Fitting a helical minibinder to a DUF4298 domain-containing protein

A binder for this site had to cover exposed hydrophobic side chains while accommodating the acidic and hydrogen-bonding groups around them. Burying a greasy surface is generally favorable, but burying a polar group without a partner is costly. The target was a DUF4298 domain-containing protein from Porphyromonadaceae, and the binder was a 74-residue miniprotein that met it with two helices.

Target sequence: MDEGRIARVREMEDALNRWVDLGNRGEALLEAMTADVQSLERLITYYSSPQWQRDYEDSNRGLFPEDLPQGVLSEDAVFDLLTQLHGLVEIVQTLDHRLEQIH

Starting binder: MSKRKLTKEERKAALIEFLKFLIKDLAEHYEVNKDYLKNNPGLKDRRRKRIEKFMDRILDEMEKIFKSIEKIKQ

Modelled complex:
């Protein structure tokens, strides 16, 4: 058995294991996102509402309990999430294109 | 029903609709800030400028999303 054949099999086994792991993790992540899409829709709708602006002002005035996490009421936290989701769409398109090119 | 895979065109359409939803939400948030500036003419210059800068960031992101939609349609 020549060393070139052994090295090839080892390399291919390593690639298989990496891609099985990536596939399992990707599936779990996408399933989690899919299961929670309604909460995302509510969050995004809240961000574009007059209620968000009123809550933002009340947060700046210290009117919410001090131990309440209020990151959602920062100027840019939800905006940064939207940019992240836009970037995710672009990553999905790139991956889809790259996989489609495999003959 | 659960076994049917989406076609490439159906996947593209779904992504475009999500991106359109993001644009709509960003446009609405832009208007919330615009109304706030209009209704609060006494804001200090630093706060007014910070809000205006953020409104520019909203417009920039909306433009990027529009370009992504056009790329997907190709």
């Amino acid at each position: 058995m020549d060393e070139g054949r052994i090295a090839r099999v080892r390399e291919m086994e390593d690639a298989l294991n990496r891609w099985v792991d990536l596939g399992n993790r990707g599936e779990a992540l996408l399933e989690a996102m899919t299961a929670d899409v309604q909460s995302l829709e509510r969050l995004i709708t809240y961000y574009s509402s007059p209620q968000w602006q009123r809550d933002y002002e009340d947060s700046n005035r210290g009117l919410f309990p001090e131990d309440l996490p209020q990151g959602v009421l920062s100027e840019d936290a939800v905006f940064d999430l939207l940019t992240q989701l836009h970037g995710l769409v672009e990553i999905v398109q790139t991956l889809d294109h790259r996989l489609e090119q495999i003959h | 029903m659960s076994k049917r895979k989406l076609t490439k065109e159906e996947r593209k359409a779904a992504l475009i609709e999500f991106l359109k939803f993001l644009i709509k939400d960003l446009a609405e948030h832009y208007e919330v800030n615009k109304d706030y500036l209009k209704n609060n003419p006494g804001l200090k210059d630093r706060r007014r400028k910070r809000i205006e800068k953020f409104m520019d960031r909203i417009l920039d992101e909306m433009e990027k999303i529009f370009k992504s939609i056009e790329k997907i349609k190709q």

All structures and effects described here came from computation, and none was measured in the laboratory. Each trial made changes to the template, meaning the best binder so far, and these were carried forward only where stated.

1. Arginine in place of Asp25, with glutamine in place of Glu61, was predicted to be neutral. Arg25 still lay against target Ile44, while its hydrogen bond moved from target Ser48 to Thr45. Gln61 kept glutamate's contacts with target Phe79, Thr83 and His86, suggesting that a negative charge was unnecessary there.

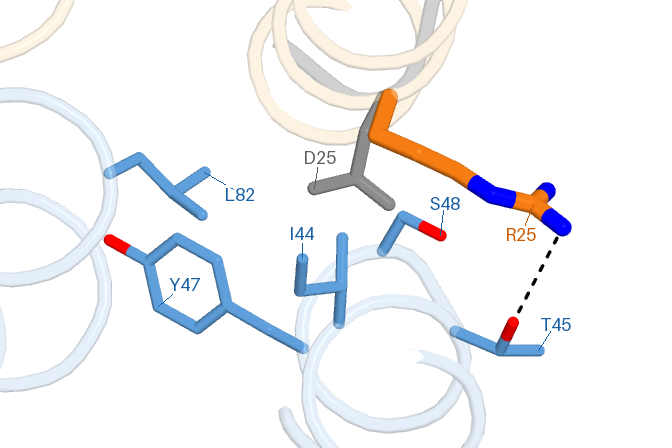
Arginine (orange, new) in place of Asp25 (gray, old), with target Ile44, Thr45 and Ser48 in blue. Here and below, any dashes link polar atoms that lie close in one sampled model; the text follows the consensus of the predictions, so the two can differ.

2. Predicted affinity was far lower with glycine in place of Phe54 and tyrosine in place of Ile65. These second-helix positions had covered target Glu75, Asp76 and Phe79, and target His86, respectively. The variant could not be placed reliably, so lost aromatic contact and crowding near His86 remained only possible explanations.

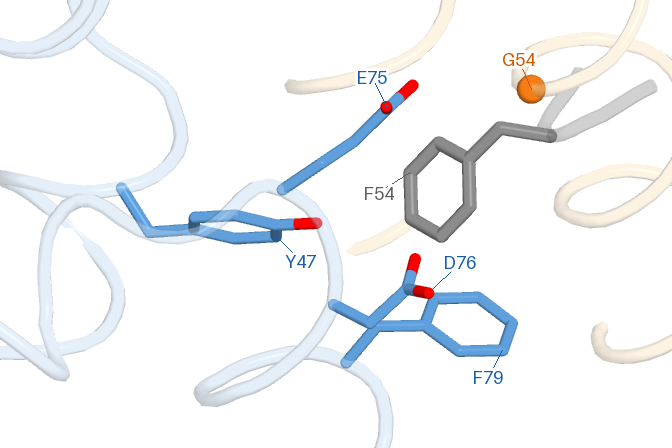
Glycine in place of Phe54, near target Glu75, Asp76 and Phe79.

3. Serine in place of Glu28 and glycine in place of Ser68 were expected to reduce affinity. Ser28 only grazed target Ser48, to which the longer glutamate had hydrogen-bonded. Gly68 lacked the hydroxyl that had bonded to target His86 and Glu90. Either loss could have mattered.

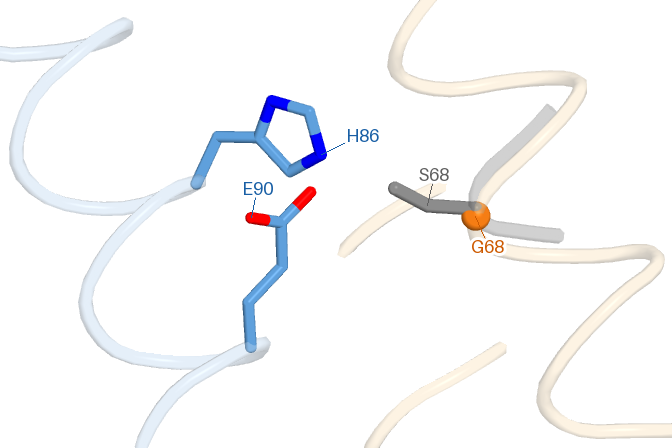
Glycine in place of Ser68, beside target His86 and Glu90.

4. Tyrosine in place of Phe18, aspartate in place of Phe21, methionine in place of Leu22 and tryptophan in place of Tyr36 were predicted to impair binding. Met22 and Trp36 made fuller contact, but position 18 lost target Leu85 and position 21 lost target Ile44. Hydrogen bonds to target Ser48 also disappeared, and the losses apparently outweighed the gains.

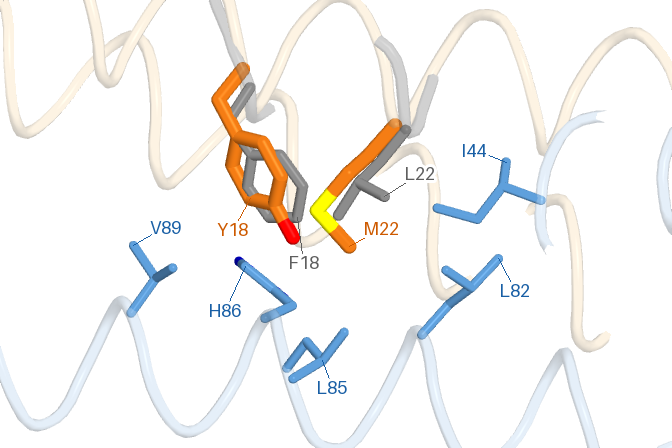
Methionine in place of Leu22 and tyrosine in place of Phe18, near target Leu82, Leu85, His86 and Val89.

5. Leucine in place of Asp25, isoleucine in place of Arg47 and valine in place of both Ile65 and Ile72 were expected to reduce affinity sharply. Asp25 had contacted target Ile44 and Ser48, and the isoleucines had met target His86 and Gln93. No dependable complex emerged to show which change mattered.

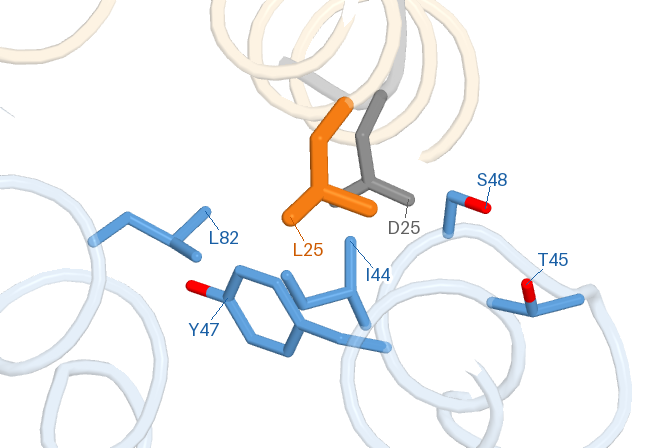
Leucine in place of Asp25, overlaid on the template's pose near target Ile44 and Ser48.

6. Predicted affinity was lower with leucine in place of Phe54, glutamate in place of Arg57, tyrosine in place of Ile58 and valine in place of Ile72. Arg57 had formed salt bridges with target Asp76 and Asp80, whereas Glu57 set a like charge beside Asp76. Leu54 also lost target Phe79. Repulsion and poorer coverage plausibly outweighed Tyr58's new hydrogen bond to target Tyr47.

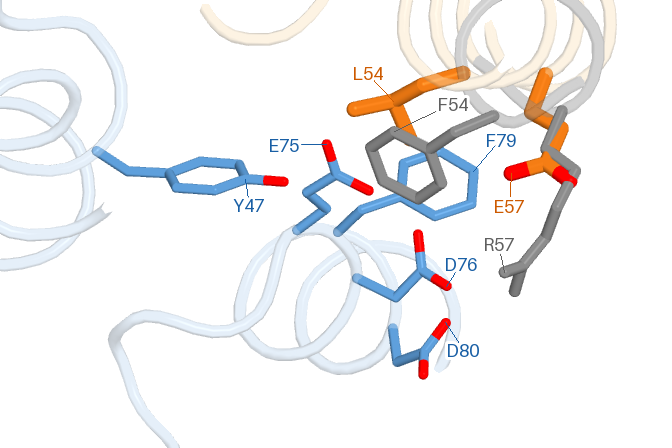
Leucine in place of Phe54 and glutamate in place of Arg57, near target Asp76, Phe79 and Asp80.

7. Isoleucine in place of Val32 and arginine in place of Glu61 were predicted to improve binding, and both entered the template. The larger Ile32 kept target Gln53 and also reached Ser48 and Ser49. Arg61 preserved glutamate's contacts and added a hydrogen bond to target Thr83. Extra reach may have helped at either position.

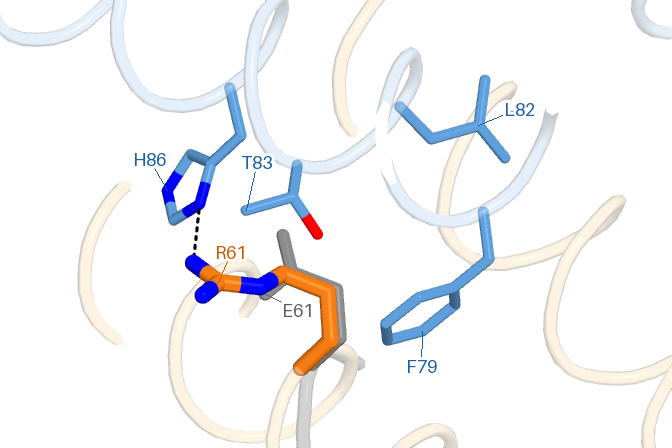
Arginine in place of Glu61, beside target Phe79, Thr83 and His86.

8. Arginine in place of Tyr36, with tyrosine in place of Arg61, was predicted to be strongly deleterious. Tyr36 had rested on target Glu57, and Arg61 had hydrogen-bonded to target Thr83 and His86. A rigid ring may have been a poor substitute for that flexible chain, but the binder's placement was too uncertain to tell.

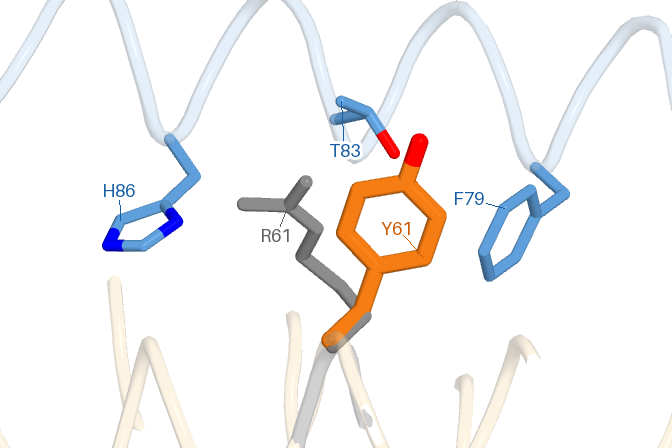
Tyrosine in place of Arg61, overlaid on the template's pose near target Phe79, Thr83 and His86.

9. Predicted affinity was much lower with arginine in place of both Lys8 and Lys64, leucine in place of Asp25 and proline in place of Arg61. No trustworthy arrangement was found. Proline may have distorted the second helix opposite target Thr83, and leucine's side chain could not replace Asp25's hydrogen bond to target Ser48.

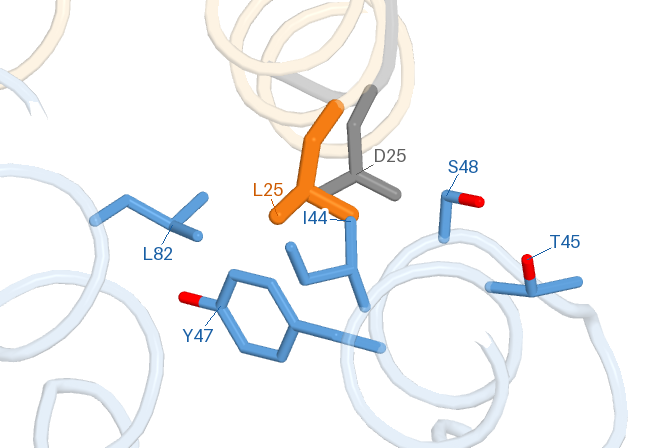
Leucine in place of Asp25, superposed on the template's pose near target Ile44, Ser48 and Leu82.

10. Leucine in place of His29 and asparagine in place of Arg61 were predicted to impair binding severely. His29 had nestled against target Tyr47 and Trp52, hydrogen-bonding to the former, while Arg61 had bonded to target Thr83 and His86. Both polar attachments may have suffered, though the modelled complex was too doubtful to confirm it.

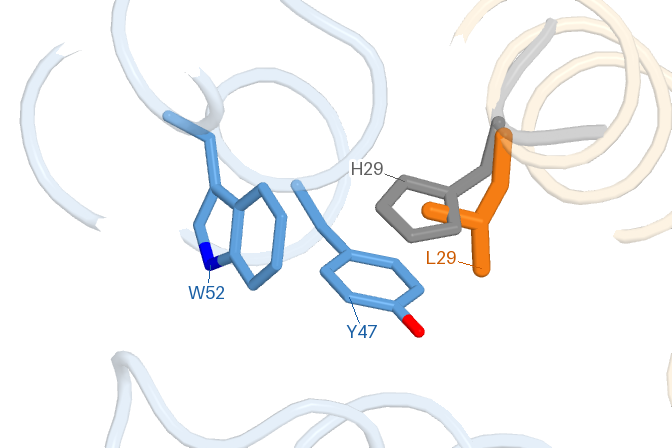
Leucine in place of His29, overlaid on the template's pose beside target Tyr47 and Trp52.

11. Leucine in place of both Asp25 and His29 was expected to reduce affinity. Leu25 found hydrophobic partners in target Leu40, Ile44 and Leu82, but Leu29 only skimmed the surface, and the hydrogen bonds to target Tyr47 and Ser48 vanished. The added greasy contact apparently did not compensate.

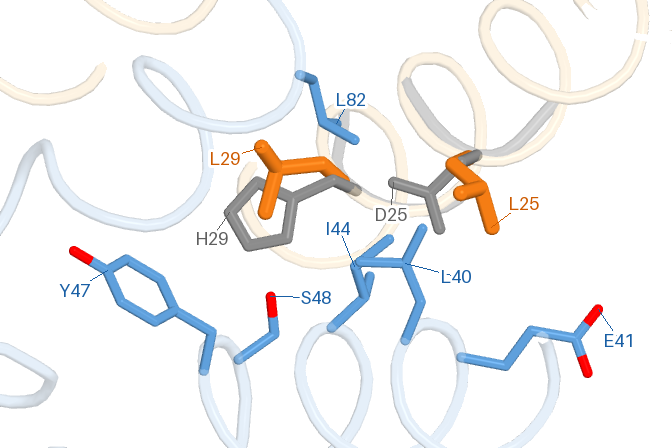
Leucine in place of Asp25 and His29, with the old binder overlaid on the new pose near target Leu40, Ile44 and Tyr47.

12. Isoleucine in place of Phe21 and histidine in place of Leu22 were predicted to be highly deleterious. Phe21 had covered target Ile44, and Leu22 had lightly brushed target Ile44, Leu82 and His86. A polar ring may have suited this largely hydrophobic patch poorly, but there was no reliable structure to check.

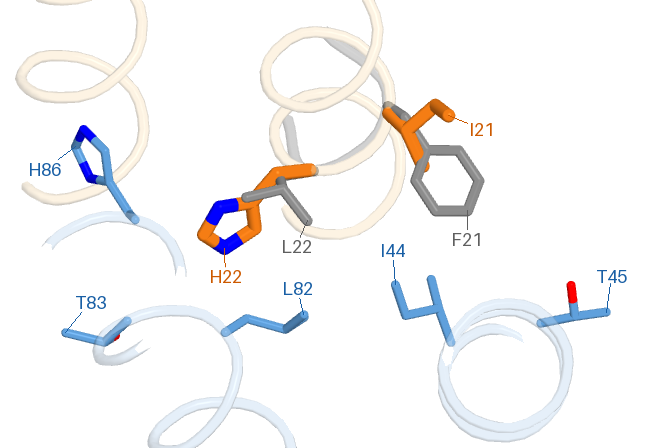
Histidine in place of Leu22 and isoleucine in place of Phe21, near target Ile44, Leu82 and His86.

13. Leucine in place of Asp25, serine in place of Glu28, lysine in place of Arg57 and tyrosine in place of Ile65 gave far lower predicted affinity. The original residues had engaged target Ser48, Asp76, Asp80 and His86, among others. With both helices altered and the binding geometry unresolved, the cause stayed open.

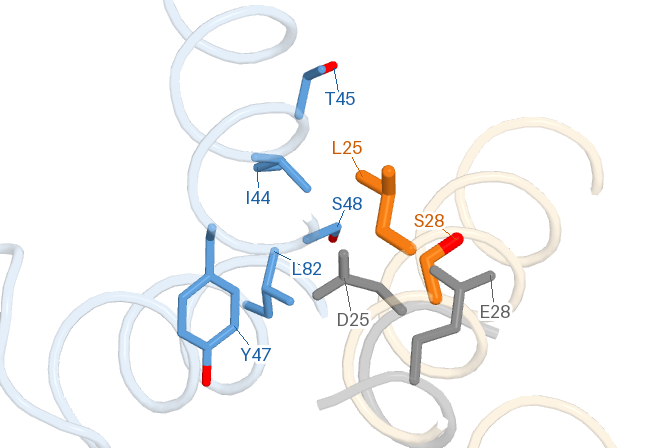
Leucine in place of Asp25 and serine in place of Glu28, near target Ile44 and Ser48.

14. Tryptophan in place of Lys3 and lysine in place of Asn33 were expected to enhance affinity, and both joined the template. Neither original residue had held a lasting contact, nor did Trp3 in its loop. Lys33, however, hydrogen-bonded to target Gln53 and formed a salt bridge with target Glu75. That pairing offered a plausible explanation, although it was not tested alone.

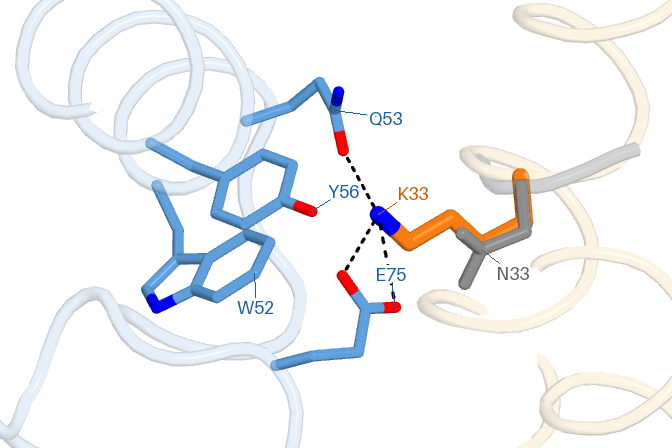
Lysine in place of Asn33, beside target Gln53 and Glu75.

15. Asparagine in place of Lys8, tyrosine in place of Phe21, phenylalanine in place of His29 and arginine in place of Phe54 were predicted to impair binding greatly. Phe29 gained hydrophobic neighbors but lost the hydrogen bond to target Tyr47's backbone. Arg54 paired with target Glu75 and Asp76 but left Phe79, and Asn8 gave up the salt bridge to target Glu100. The new contacts seemed poor substitutes for the old.

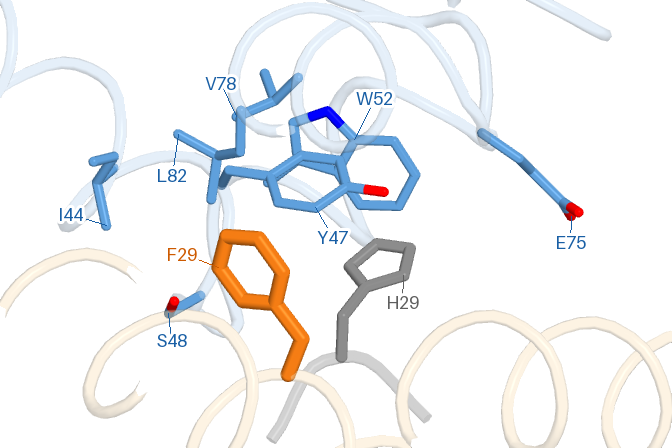
Phenylalanine in place of His29, among target Ile44, Tyr47, Val78 and Leu82.

16. Aspartate in place of Glu28 and glutamate in place of Arg61 left predicted affinity about the same. Hydrogen bonds to target Ser48 and Thr83 were lost, but Glu61 still lay along target Phe79 and Thr83 and bonded to His86. This suggested that arginine was not essential at position 61.

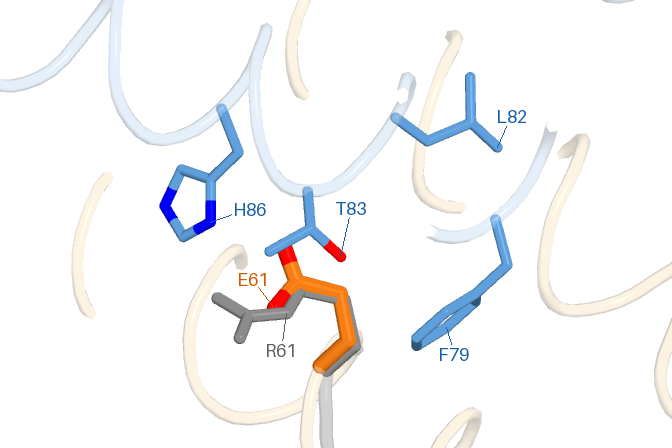
Glutamate in place of Arg61, beside target Phe79, Thr83 and His86.

17. Alanine in place of Phe18, glycine in place of Asp25, phenylalanine in place of Tyr36 and glutamate in place of Lys38 were predicted to be beneficial, and all were kept. Gly25 bonded to target Ser48 through its backbone, and Phe36 lay against target Gln53 as well as Glu57. Ala18 surrendered most of its contact, and position 38 remained unengaged. Smaller side chains may have let the first helix settle differently, since binder Phe21 now reached target Leu40 and binder Arg11 met target Asp96 and Glu100.

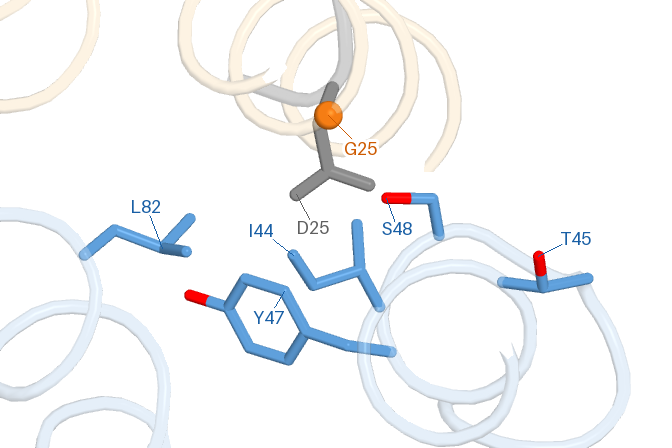
Glycine in place of Asp25, near target Ile44 and Ser48.

18. Predicted affinity was lower with proline in place of Arg4 and tyrosine in place of His29. Pro4 lost only a glancing contact with target Glu27. Tyr29 stayed against target Tyr47 and made a backbone hydrogen bond to target Ser48, but lacked histidine's bond to the Tyr47 backbone and its contact with target Trp52. The larger ring probably fitted less well.

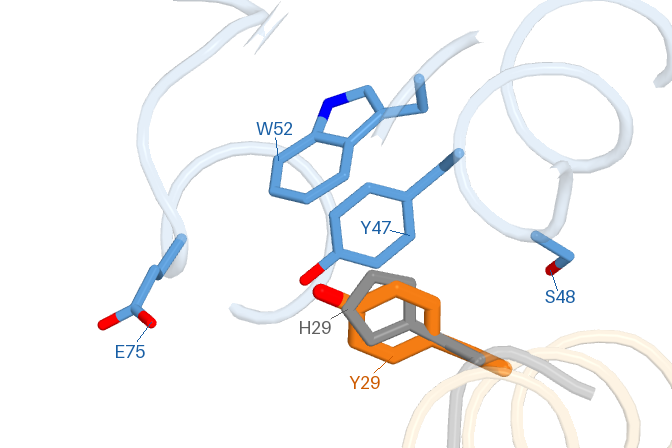
Tyrosine in place of His29, beside target Tyr47, Ser48 and Trp52.

19. Aspartate in place of Glu28 and valine in place of Arg57 were predicted to be neutral. Position 28 remained at the fringe of target Ser48. Val57 lost the salt bridge to target Asp76 but still covered target Phe79, suggesting that the charge pair was dispensable here.

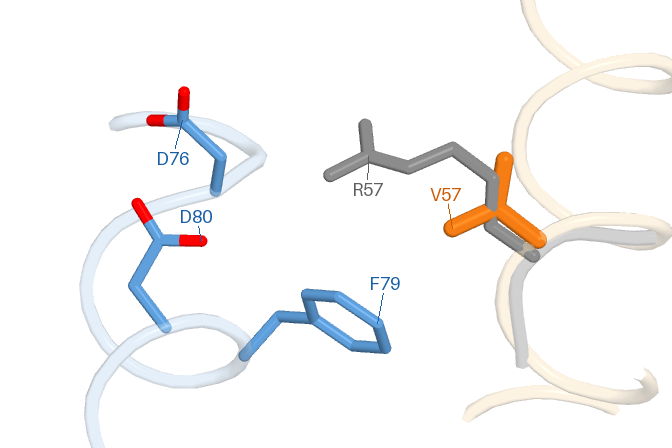
Valine in place of Arg57, near target Asp76, Phe79 and Asp80.

The best design overall came from trial 17 and combined the changes of trials 7, 14 and 17. It was predicted to bind far better than the starting binder, and its interface was modelled with confidence.

Final binder: MSWRKLTKEERKAALIEALKFLIKGLAEHYEIKKDFLENNPGLKDRRRKRIEKFMDRILDRMEKIFKSIEKIKQ

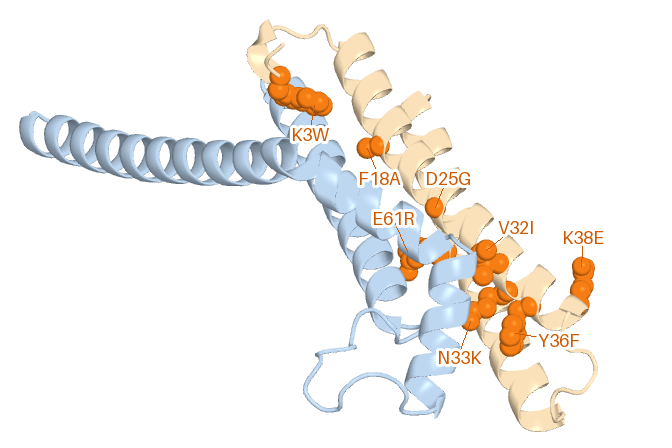
The whole final complex, with the target pale blue, the binder pale orange and side chains that differ from the start as orange spheres.

For this target, the predictions favored a hydrophobic center with well-placed polar partners around it. Binder Leu15 and Leu19 covered target Val89, binder Phe21 covered target Leu40 and Ile44, and binder Leu26, Phe54 and Ile58 gathered around target Phe79. The favored polar contacts included binder His29 with the backbone of target Tyr47, binder Lys33 with target Glu75, and binder Ser68 with target His86 and Glu90. Glycine at binder position 25, isoleucine at 32 and phenylalanine at 36 belonged to favored combinations, while position 61 accepted long polar side chains of either charge or none.

The predictions disfavored designs that replaced Phe21, His29, Phe54 or Ile65, put leucine at position 25, or set an acid at position 57 beside target Asp76. Because those changes always came with others, each is a warning rather than a separately established rule.